# An antibody Fv against SecB

The target was preprotein translocase subunit SecB from a Clostridiales bacterium.

Target sequence: MEKHAKLITYKINEIEYKFNEGIKPGEKFQITPKIECKMGRNDKTLFINLSVRINEDISSPVPFNIKVAIFSTFAVVEEADQQVYIAEAIETLYPFLRAAVASITANCNIPPYVLPIINPESATPEGNKEKLN

Starting Fv, numbered sequentially along each chain: VH: DVQLQESGPSLVKPSQTLSLTCSVTGDSIKVKAWSWIRKFPGNRLEYMGYVFIFGLTDYNPSLKSRISITRDTSKNQYYLDLNSVTTEDTATYYCANFNSTYWGQGTLVTVSA VL: DIVLTQSPATLSVTPGNSVSLSCRASQSAGNFLHWYQQKSHESPRLLIKYATKVESGIPSRFRGRGRGTRFRLSINSVETEDFGMYFCQQNNFDQFTFGGGTKLEIK

Predicted structure:
Amino acid sequence: MEKHAKLITYKINEIEYKFNEGIKPGEKFQITPKIECKMGRNDKTLFINLSVRINEDISSPVPFNIKVAIFSTFAVVEEADQQVYIAEAIETLYPFLRAAVASITANCNIPPYVLPIINPESATPEGNKEKLN
Amino acid sequence: DVQLQESGPSLVKPSQTLSLTCSVTGDSIKVKAWSWIRKFPGNRLEYMGYVFIFGLTDYNPSLKSRISITRDTSKNQYYLDLNSVTTEDTATYYCANFNSTYWGQGTLVTVSA
Amino acid sequence: DIVLTQSPATLSVTPGNSVSLSCRASQSAGNFLHWYQQKSHESPRLLIKYATKVESGIPSRFRGRGRGTRFRLSINSVETEDFGMYFCQQNNFDQFTFGGGTKLEIK
Repeated sequence: MEKHAKLITYKINEIEYKFNEGIKPGEKFQITPKIECKMGRNDKTLFINLSVRINEDISSPVPFNIKVAIFSTFAVVEEADQQVYIAEAIETLYPFLRAAVASITANCNIPPYVLPIINPESATPEGNKEKLN
Repeated sequence: DVQLQESGPSLVKPSQTLSLTCSVTGDSIKVKAWSWIRKFPGNRLEYMGYVFIFGLTDYNPSLKSRISITRDTSKNQYYLDLNSVTTEDTATYYCANFNSTYWGQGTLVTVSA
Repeated sequence: DIVLTQSPATLSVTPGNSVSLSCRASQSAGNFLHWYQQKSHESPRLLIKYATKVESGIPSRFRGRGRGTRFRLSINSVETEDFGMYFCQQNNFDQFTFGGGTKLEIK
């Protein structure tokens, strides 16, 4: 199936990591990644910033705070509604977010965290129950 | 025939959390984006944000510290939570699809002691 | 932030006459500019999407034009059902914003 926009370039323009020392070994927690996407357009060029954030939640402690943001440009190939471009950008860019998060956690001497498989019918990426070792 | 309907309390006290539900019929929320918009006294509209596939959100920066928009695809509903409200949050709250071709009827929420 | 400034704030017109409403953006919105109508006690209704595309079911007397920072909504031969508030809204990069509105009222 042809996409309505083609990736031109991307770069990871923001990485944040902070370990939360208050989590005890063996303590249960649930990681629910939050994804944000911002899109701008000038003529036939789309500017897309896609980010994932893992943060402390009121109801659930997490062992680390992470943010990764990708800034990208796409060339418009076919006119479409804005949400079509956003969905295509997520499909294209999400693997890079997954790789970045896994690499960050692996380099911090904790079990690597891999962002969940994308399920478009899910309210969030399917969560992994994780345990700090 | 897409229909959206807001539900939730009409009166909220300052400092509490305003929580609203939008029930969607005639379309699935799973693969489309869904918005919250509010209208203040004096006819000013404010786009609050949207939720999309994978729980992706985009929030109005002025609200980002206290807003949460979530969804439950099994109930075909999406939600607004606005924390730490003040009387300045008194408004009519609308749910709408992303491109705003379908709107709910709106629900007036008054914030007062 | 992209600020949308609508003018005039109020426009009085006799039915049958034509009007033009202005929306100016502080930064380019490209063609991600949309026009809404809101009558008393009703929800907003989308009229024009992407600056120039008339939404299905909207009378042909409504027309949008503009690109970038300057946009206009024209209503040819205003009918009594057209009175109410008109808002522009942009959803280009950074955040989605509404203009302050133009009230269209009978002269």

All structures and effects described here are a model's predictions, plausible but never measured.

## CDR-H2 and the surrounding loops

Round 1 made heavy-chain Y50→R + Y59→S, and the predicted effect was strongly negative. The tyrosines had only grazed the target, Y50 at C37 and I86, and Y59 at E36 and K38. Such light contacts did not explain why the variant had no reliable pose.

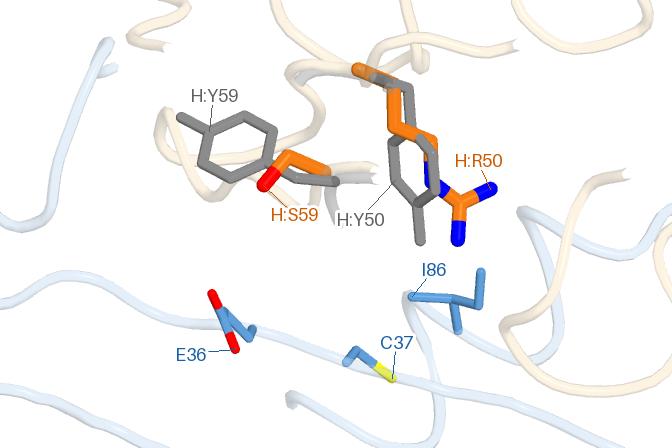
Heavy-chain Y50→R + Y59→S overlaid on the earlier pose near target E36, C37 and I86, with old side chains gray, new ones orange and target residues blue. Only one of the repeated predictions is pictured each time, with dashes for its possible hydrogen bonds; the description keeps to bonds found in a majority of the models.

With heavy-chain L56→I + Y59→Q + F98→Y and light-chain N91→A, round 2 was far less likely to bind, by the model. L56 had lain against target I35 through C37 and I90, while F98 and N91 both met target Q82. No dependable pose emerged, and no single substitution could be blamed.

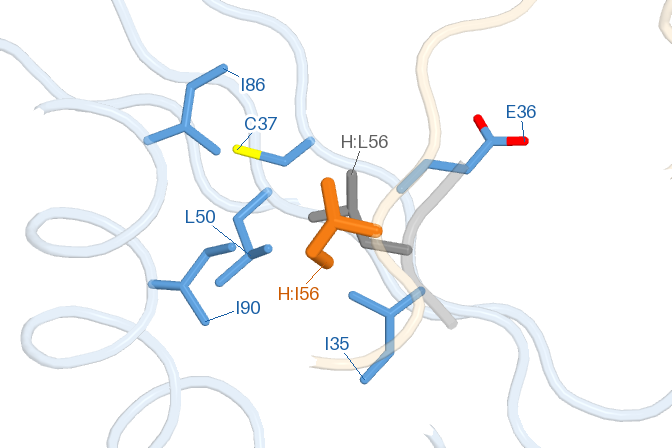
Heavy-chain L56→I beside target I35, C37 and I90.

Round 3, heavy-chain K30→N + N99→Y and light-chain N91→T + F93→S, was expected to be a much weaker binder. It removed the charge paired with target E121 and the ring resting on target G40 and F47, and could not be placed with confidence.

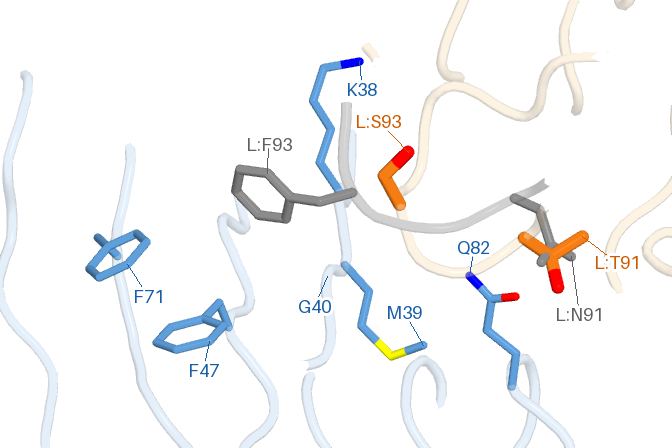
Light-chain F93→S + N91→T overlaid on the earlier pose near target G40, F47 and Q82.

In round 4, heavy-chain A33→Q + F54→V + F98→R and light-chain Y50→K made the modelled interface deteriorate sharply, leaving no trustworthy pose. F54 had covered target I90, I118 and P120, a hydrophobic patch that valine may have been too small to fill.

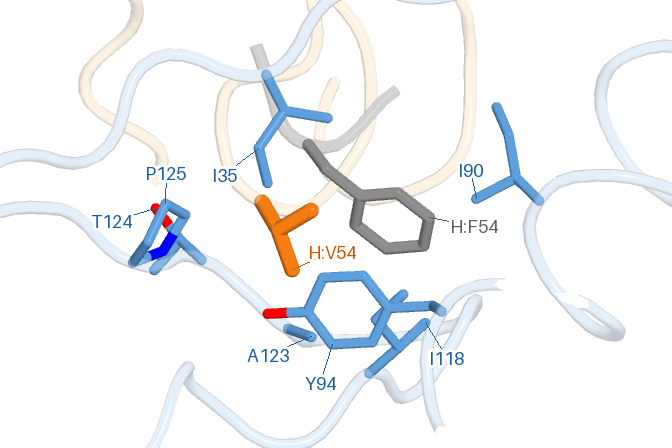
Heavy-chain F54→V near target I90, I118 and P125.

Round 5 combined heavy-chain Y50→S + G55→S + D58→N with light-chain N91→I, and the predicted effect was neutral. The pose shifted, and position 58 traded its salt bridge with target K38 for a hydrogen bond to the C37 backbone and packing on M39. Positions 55 and 91 lost their hydrogen bonds. The starting design remained the baseline.

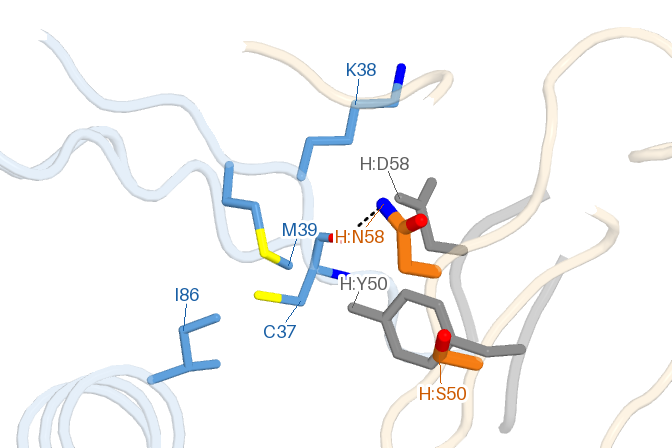
Heavy-chain D58→N + Y50→S beside target C37, K38 and M39.

## CDR-H1 and the light-chain aromatics

Heavy-chain K30→S and light-chain F32→I, in round 6, gave a design expected to be a weaker binder. K30 had paired with target E121, and F32 had rested on target M39, R41 and Q82. Either loss might have accounted for the uncertain pose.

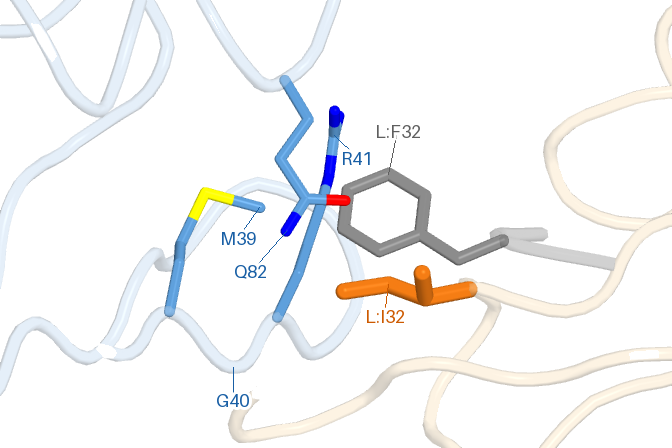
Light-chain F32→I near target M39, R41 and Q82.

Round 7, heavy-chain K32→Q and light-chain F93→L, left the modelled interface about as good as before. Position 32 still only brushed target Q83. Leucine kept the backbone hydrogen bond to target M39 but lost the packing on G40 and F47, suggesting that the ring was dispensable. The baseline stood.

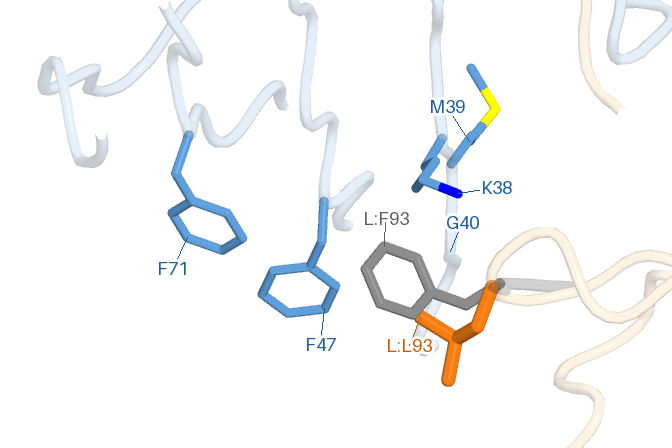
Light-chain F93→L beside target M39, G40 and F47.

## Around the target's helices and the P120 loop

Round 8 made heavy-chain I53→R alone, and the modelled interface improved. Isoleucine had packed on helical target residues A87 and I90. Arginine instead lay against target P120 and hydrogen-bonded to its backbone, while heavy-chain F54 gained contact with A87. A long donor side chain apparently suited this loop, although hydrogen bonds to target S122 and A123 were lost. This became the baseline.

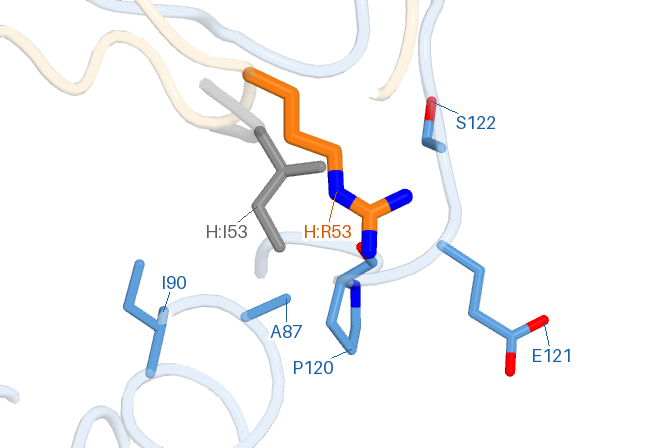
Heavy-chain I53→R among target A87, I90 and P120.

For heavy-chain N99→Y and light-chain F93→V in round 9, the predicted effect was negligible. Tyrosine kept the hydrogen bond to target D81 and added others to the Q82 and Q83 backbone, whereas valine all but withdrew from target M39 and G40. Gain and loss may have cancelled, and neither substitution was kept.

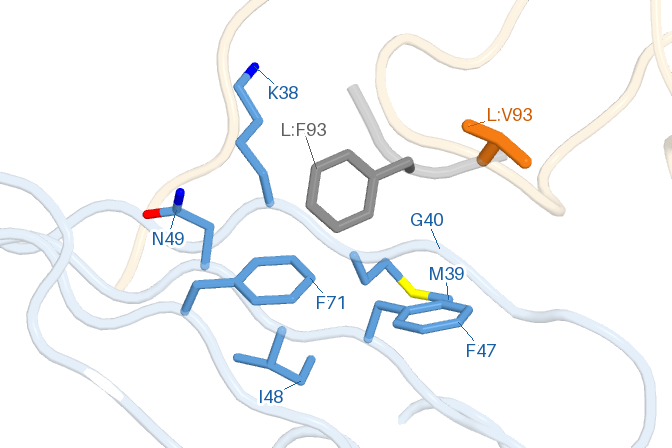
Light-chain F93→V near target M39, G40 and F47.

Heavy-chain A33→S + F54→L made round 10 much less likely to bind, by the model, and left its pose unresolved. A33 had bonded to target Q83 through its backbone, which serine could also offer. Suspicion therefore leaned toward losing the F54 ring from target A87, I90, I118 and P120.

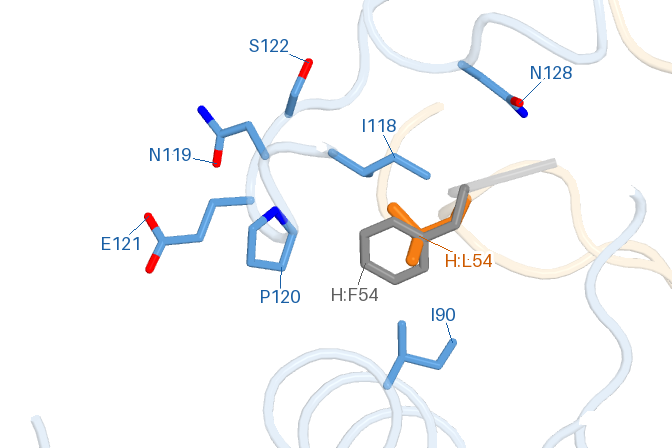
Heavy-chain F54→L overlaid on the earlier pose near target I90, I118 and P120.

Round 11 tested heavy-chain T57→F, with a negative predicted effect. The backbone hydrogen bond to target I35 survived and the ring added packing on K34, so the contacts did not explain the decline. Threonine's preference for extended backbones may have mattered beside this strand.

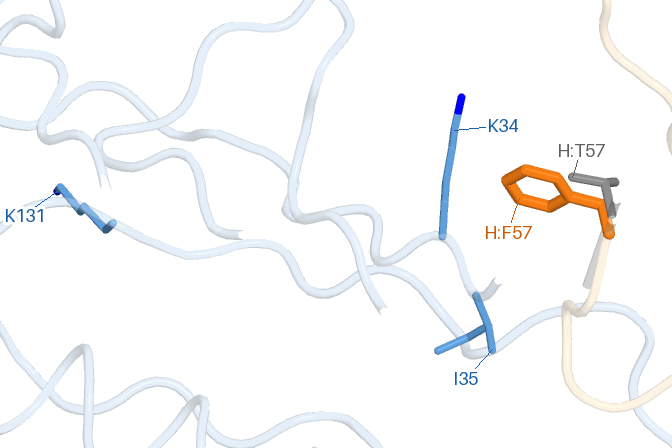
Heavy-chain T57→F beside target K34 and I35.

In round 12, heavy-chain V31→I + A33→V + R53→D and light-chain F32→L caused the modelled interface to deteriorate greatly. Aspartate lost arginine's hold on target P120 and plausibly suited the acidic neighborhood of E121 poorly. The pose also shifted, bringing heavy-chain K64 near the like-charged target K38, despite new packing by V33 and L32.

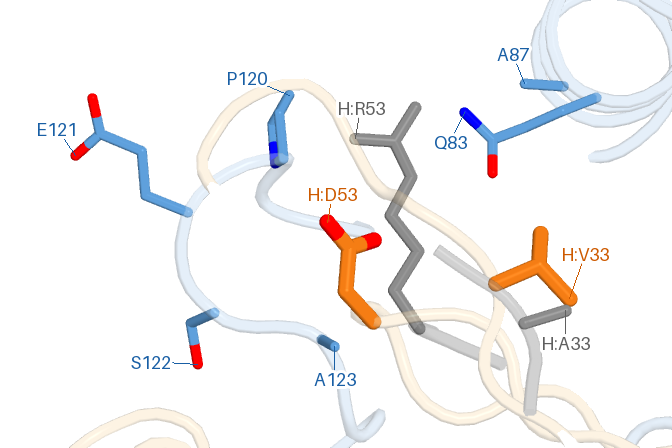
Heavy-chain R53→D + A33→V near target Q83, P120 and E121.

## CDR-L3 and the target strand

Light-chain N92→A + D94→T made round 13 more likely to bind, by the model. Aspartate had scarcely reached target K38. Threonine packed against it and hydrogen-bonded to the M39 backbone through both main chain and side chain, as F93 gave up its own bond there. Alanine bonded backbone to backbone with target R41. Small residues seemed to fit the strand well, and the pair entered the baseline together.

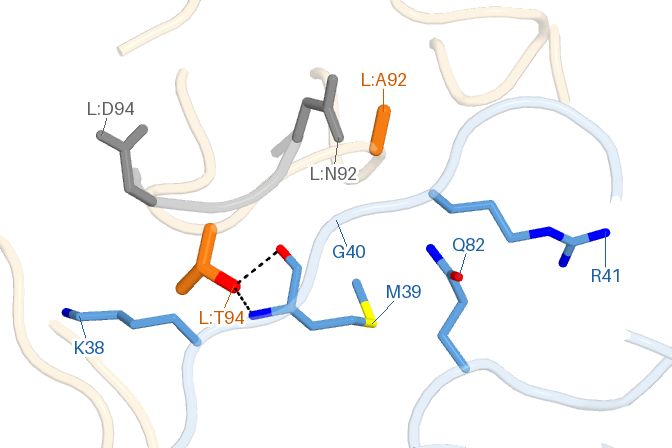
Light-chain N92→A + D94→T along target K38, M39 and R41.

Round 14, heavy-chain G55→L + L56→V and light-chain A92→I + F93→Y, was expected to bind about as well as the baseline and was not adopted. L55 exchanged glycine's restored backbone bond with target A123 for packing on P125, and V56 lost contact with target E36. I92 kept its backbone bond to target R41, and Y93 still rested on G40.

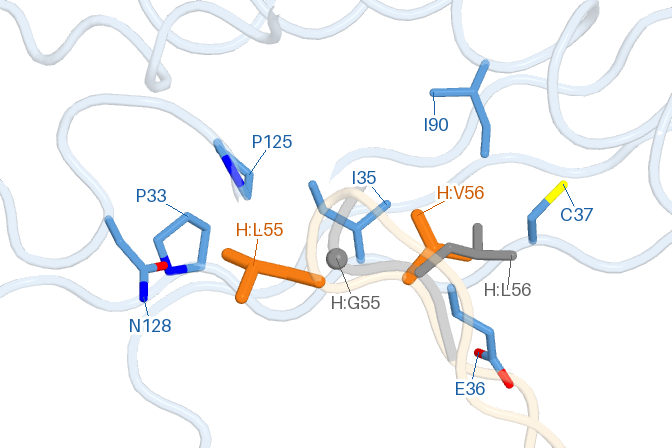
Heavy-chain L56→V + G55→L near target I35, I90 and P125.

The predicted effect of round 15, heavy-chain N99→M and light-chain F32→H + N91→R + T94→K, was severely negative, with no credible pose. Methionine could not replace asparagine's hydrogen bond to target D81, and the new positive charges may have been repelled by target K38 and R41.

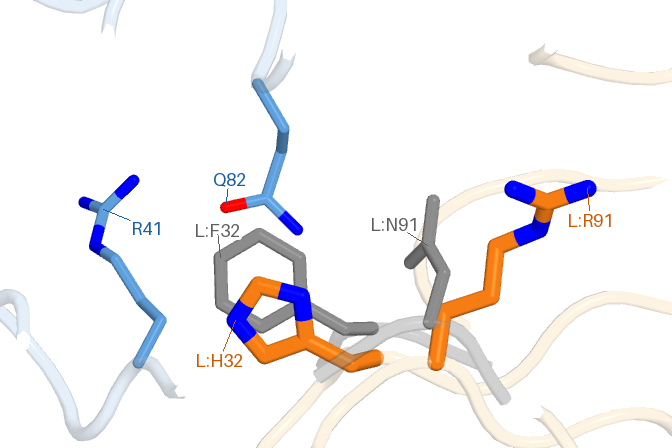
Light-chain F32→H + N91→R overlaid on the earlier pose near target R41 and Q82.

## CDR-H2 and the hydrophobic patch

Round 16 introduced heavy-chain K32→R + F54→L + G55→Y + T57→A, and the modelled interface deteriorated. Of the phenylalanine's partners, leucine retained only target I118, again suggesting too small a side chain. Y55 packed on target P33 and P116 but lost the backbone bond to A123, while A57 bonded to target I35.

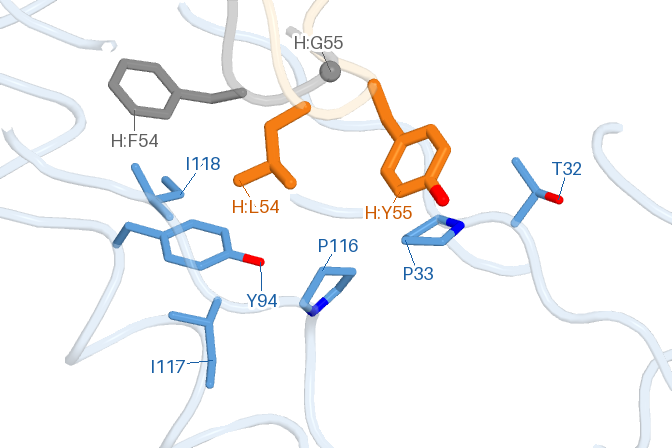
Heavy-chain F54→L + G55→Y near target P33, P116 and I118, with the old binder overlaid on the new pose.

With heavy-chain F52→L + F54→W + L56→I and light-chain G30→S, round 17 was expected to be a stronger binder. Tryptophan spanned target A87, I90, E91, I118 and P125 and hydrogen-bonded to the backbone at N119 and A123. L52 kept only target I86, I56 preserved leucine's contacts, and S30 skimmed target R41 through D43. The larger ring, with its donor NH, was the likeliest contributor, though it was never tested alone. All four substitutions were kept.

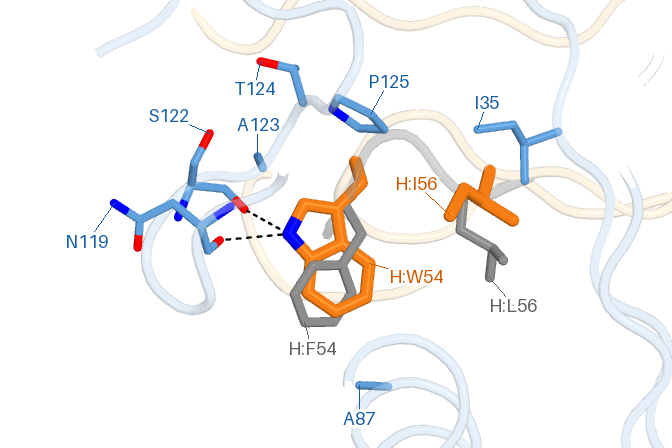
Heavy-chain F54→W + L56→I among target I35, A87, N119 and A123.

## What the predictions favored

Round 17 gave the best design overall, with a confidently modelled interface and far better predicted binding than the start. It carried heavy-chain F52→L + I53→R + F54→W + L56→I and light-chain G30→S + N92→A + D94→T.

Final sequence: VH: DVQLQESGPSLVKPSQTLSLTCSVTGDSIKVKAWSWIRKFPGNRLEYMGYVLRWGITDYNPSLKSRISITRDTSKNQYYLDLNSVTTEDTATYYCANFNSTYWGQGTLVTVSA VL: DIVLTQSPATLSVTPGNSVSLSCRASQSASNFLHWYQQKSHESPRLLIKYATKVESGIPSRFRGRGRGTRFRLSINSVETEDFGMYFCQQNAFTQFTFGGGTKLEIK

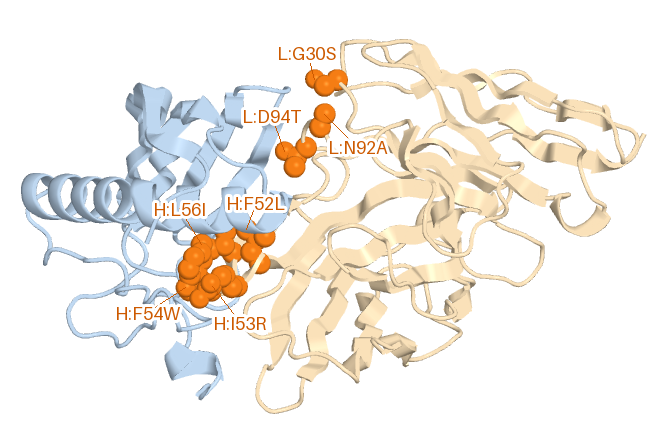
The final complex, target pale blue and binder pale orange, with side chains that differ from the start as orange spheres.

The predictions favored a large aromatic at heavy-chain 54 over target I90 and I118, with an aliphatic side chain at 56. Arginine was preferred at heavy-chain 53, although its P120 contact was absent from the final model.

They also favored backbone hydrogen bonds along target I35 through R41, made by heavy-chain T57 and light-chain A92 and T94. Salt bridges from heavy-chain D58 and K64 and light-chain R67 met target K38, E36 and D43, while heavy-chain N99 and light-chain N91 supplied polar partners for target D81 and Q82. Light-chain 93 tolerated several hydrophobic side chains.

The clearest substitution to avoid was phenylalanine at heavy-chain 57. Smaller residues at heavy-chain 54, aspartate at heavy-chain 53, replacement of light-chain F32 and added positive charge in CDR-L3 were also disfavored, though only ever in combination with other substitutions.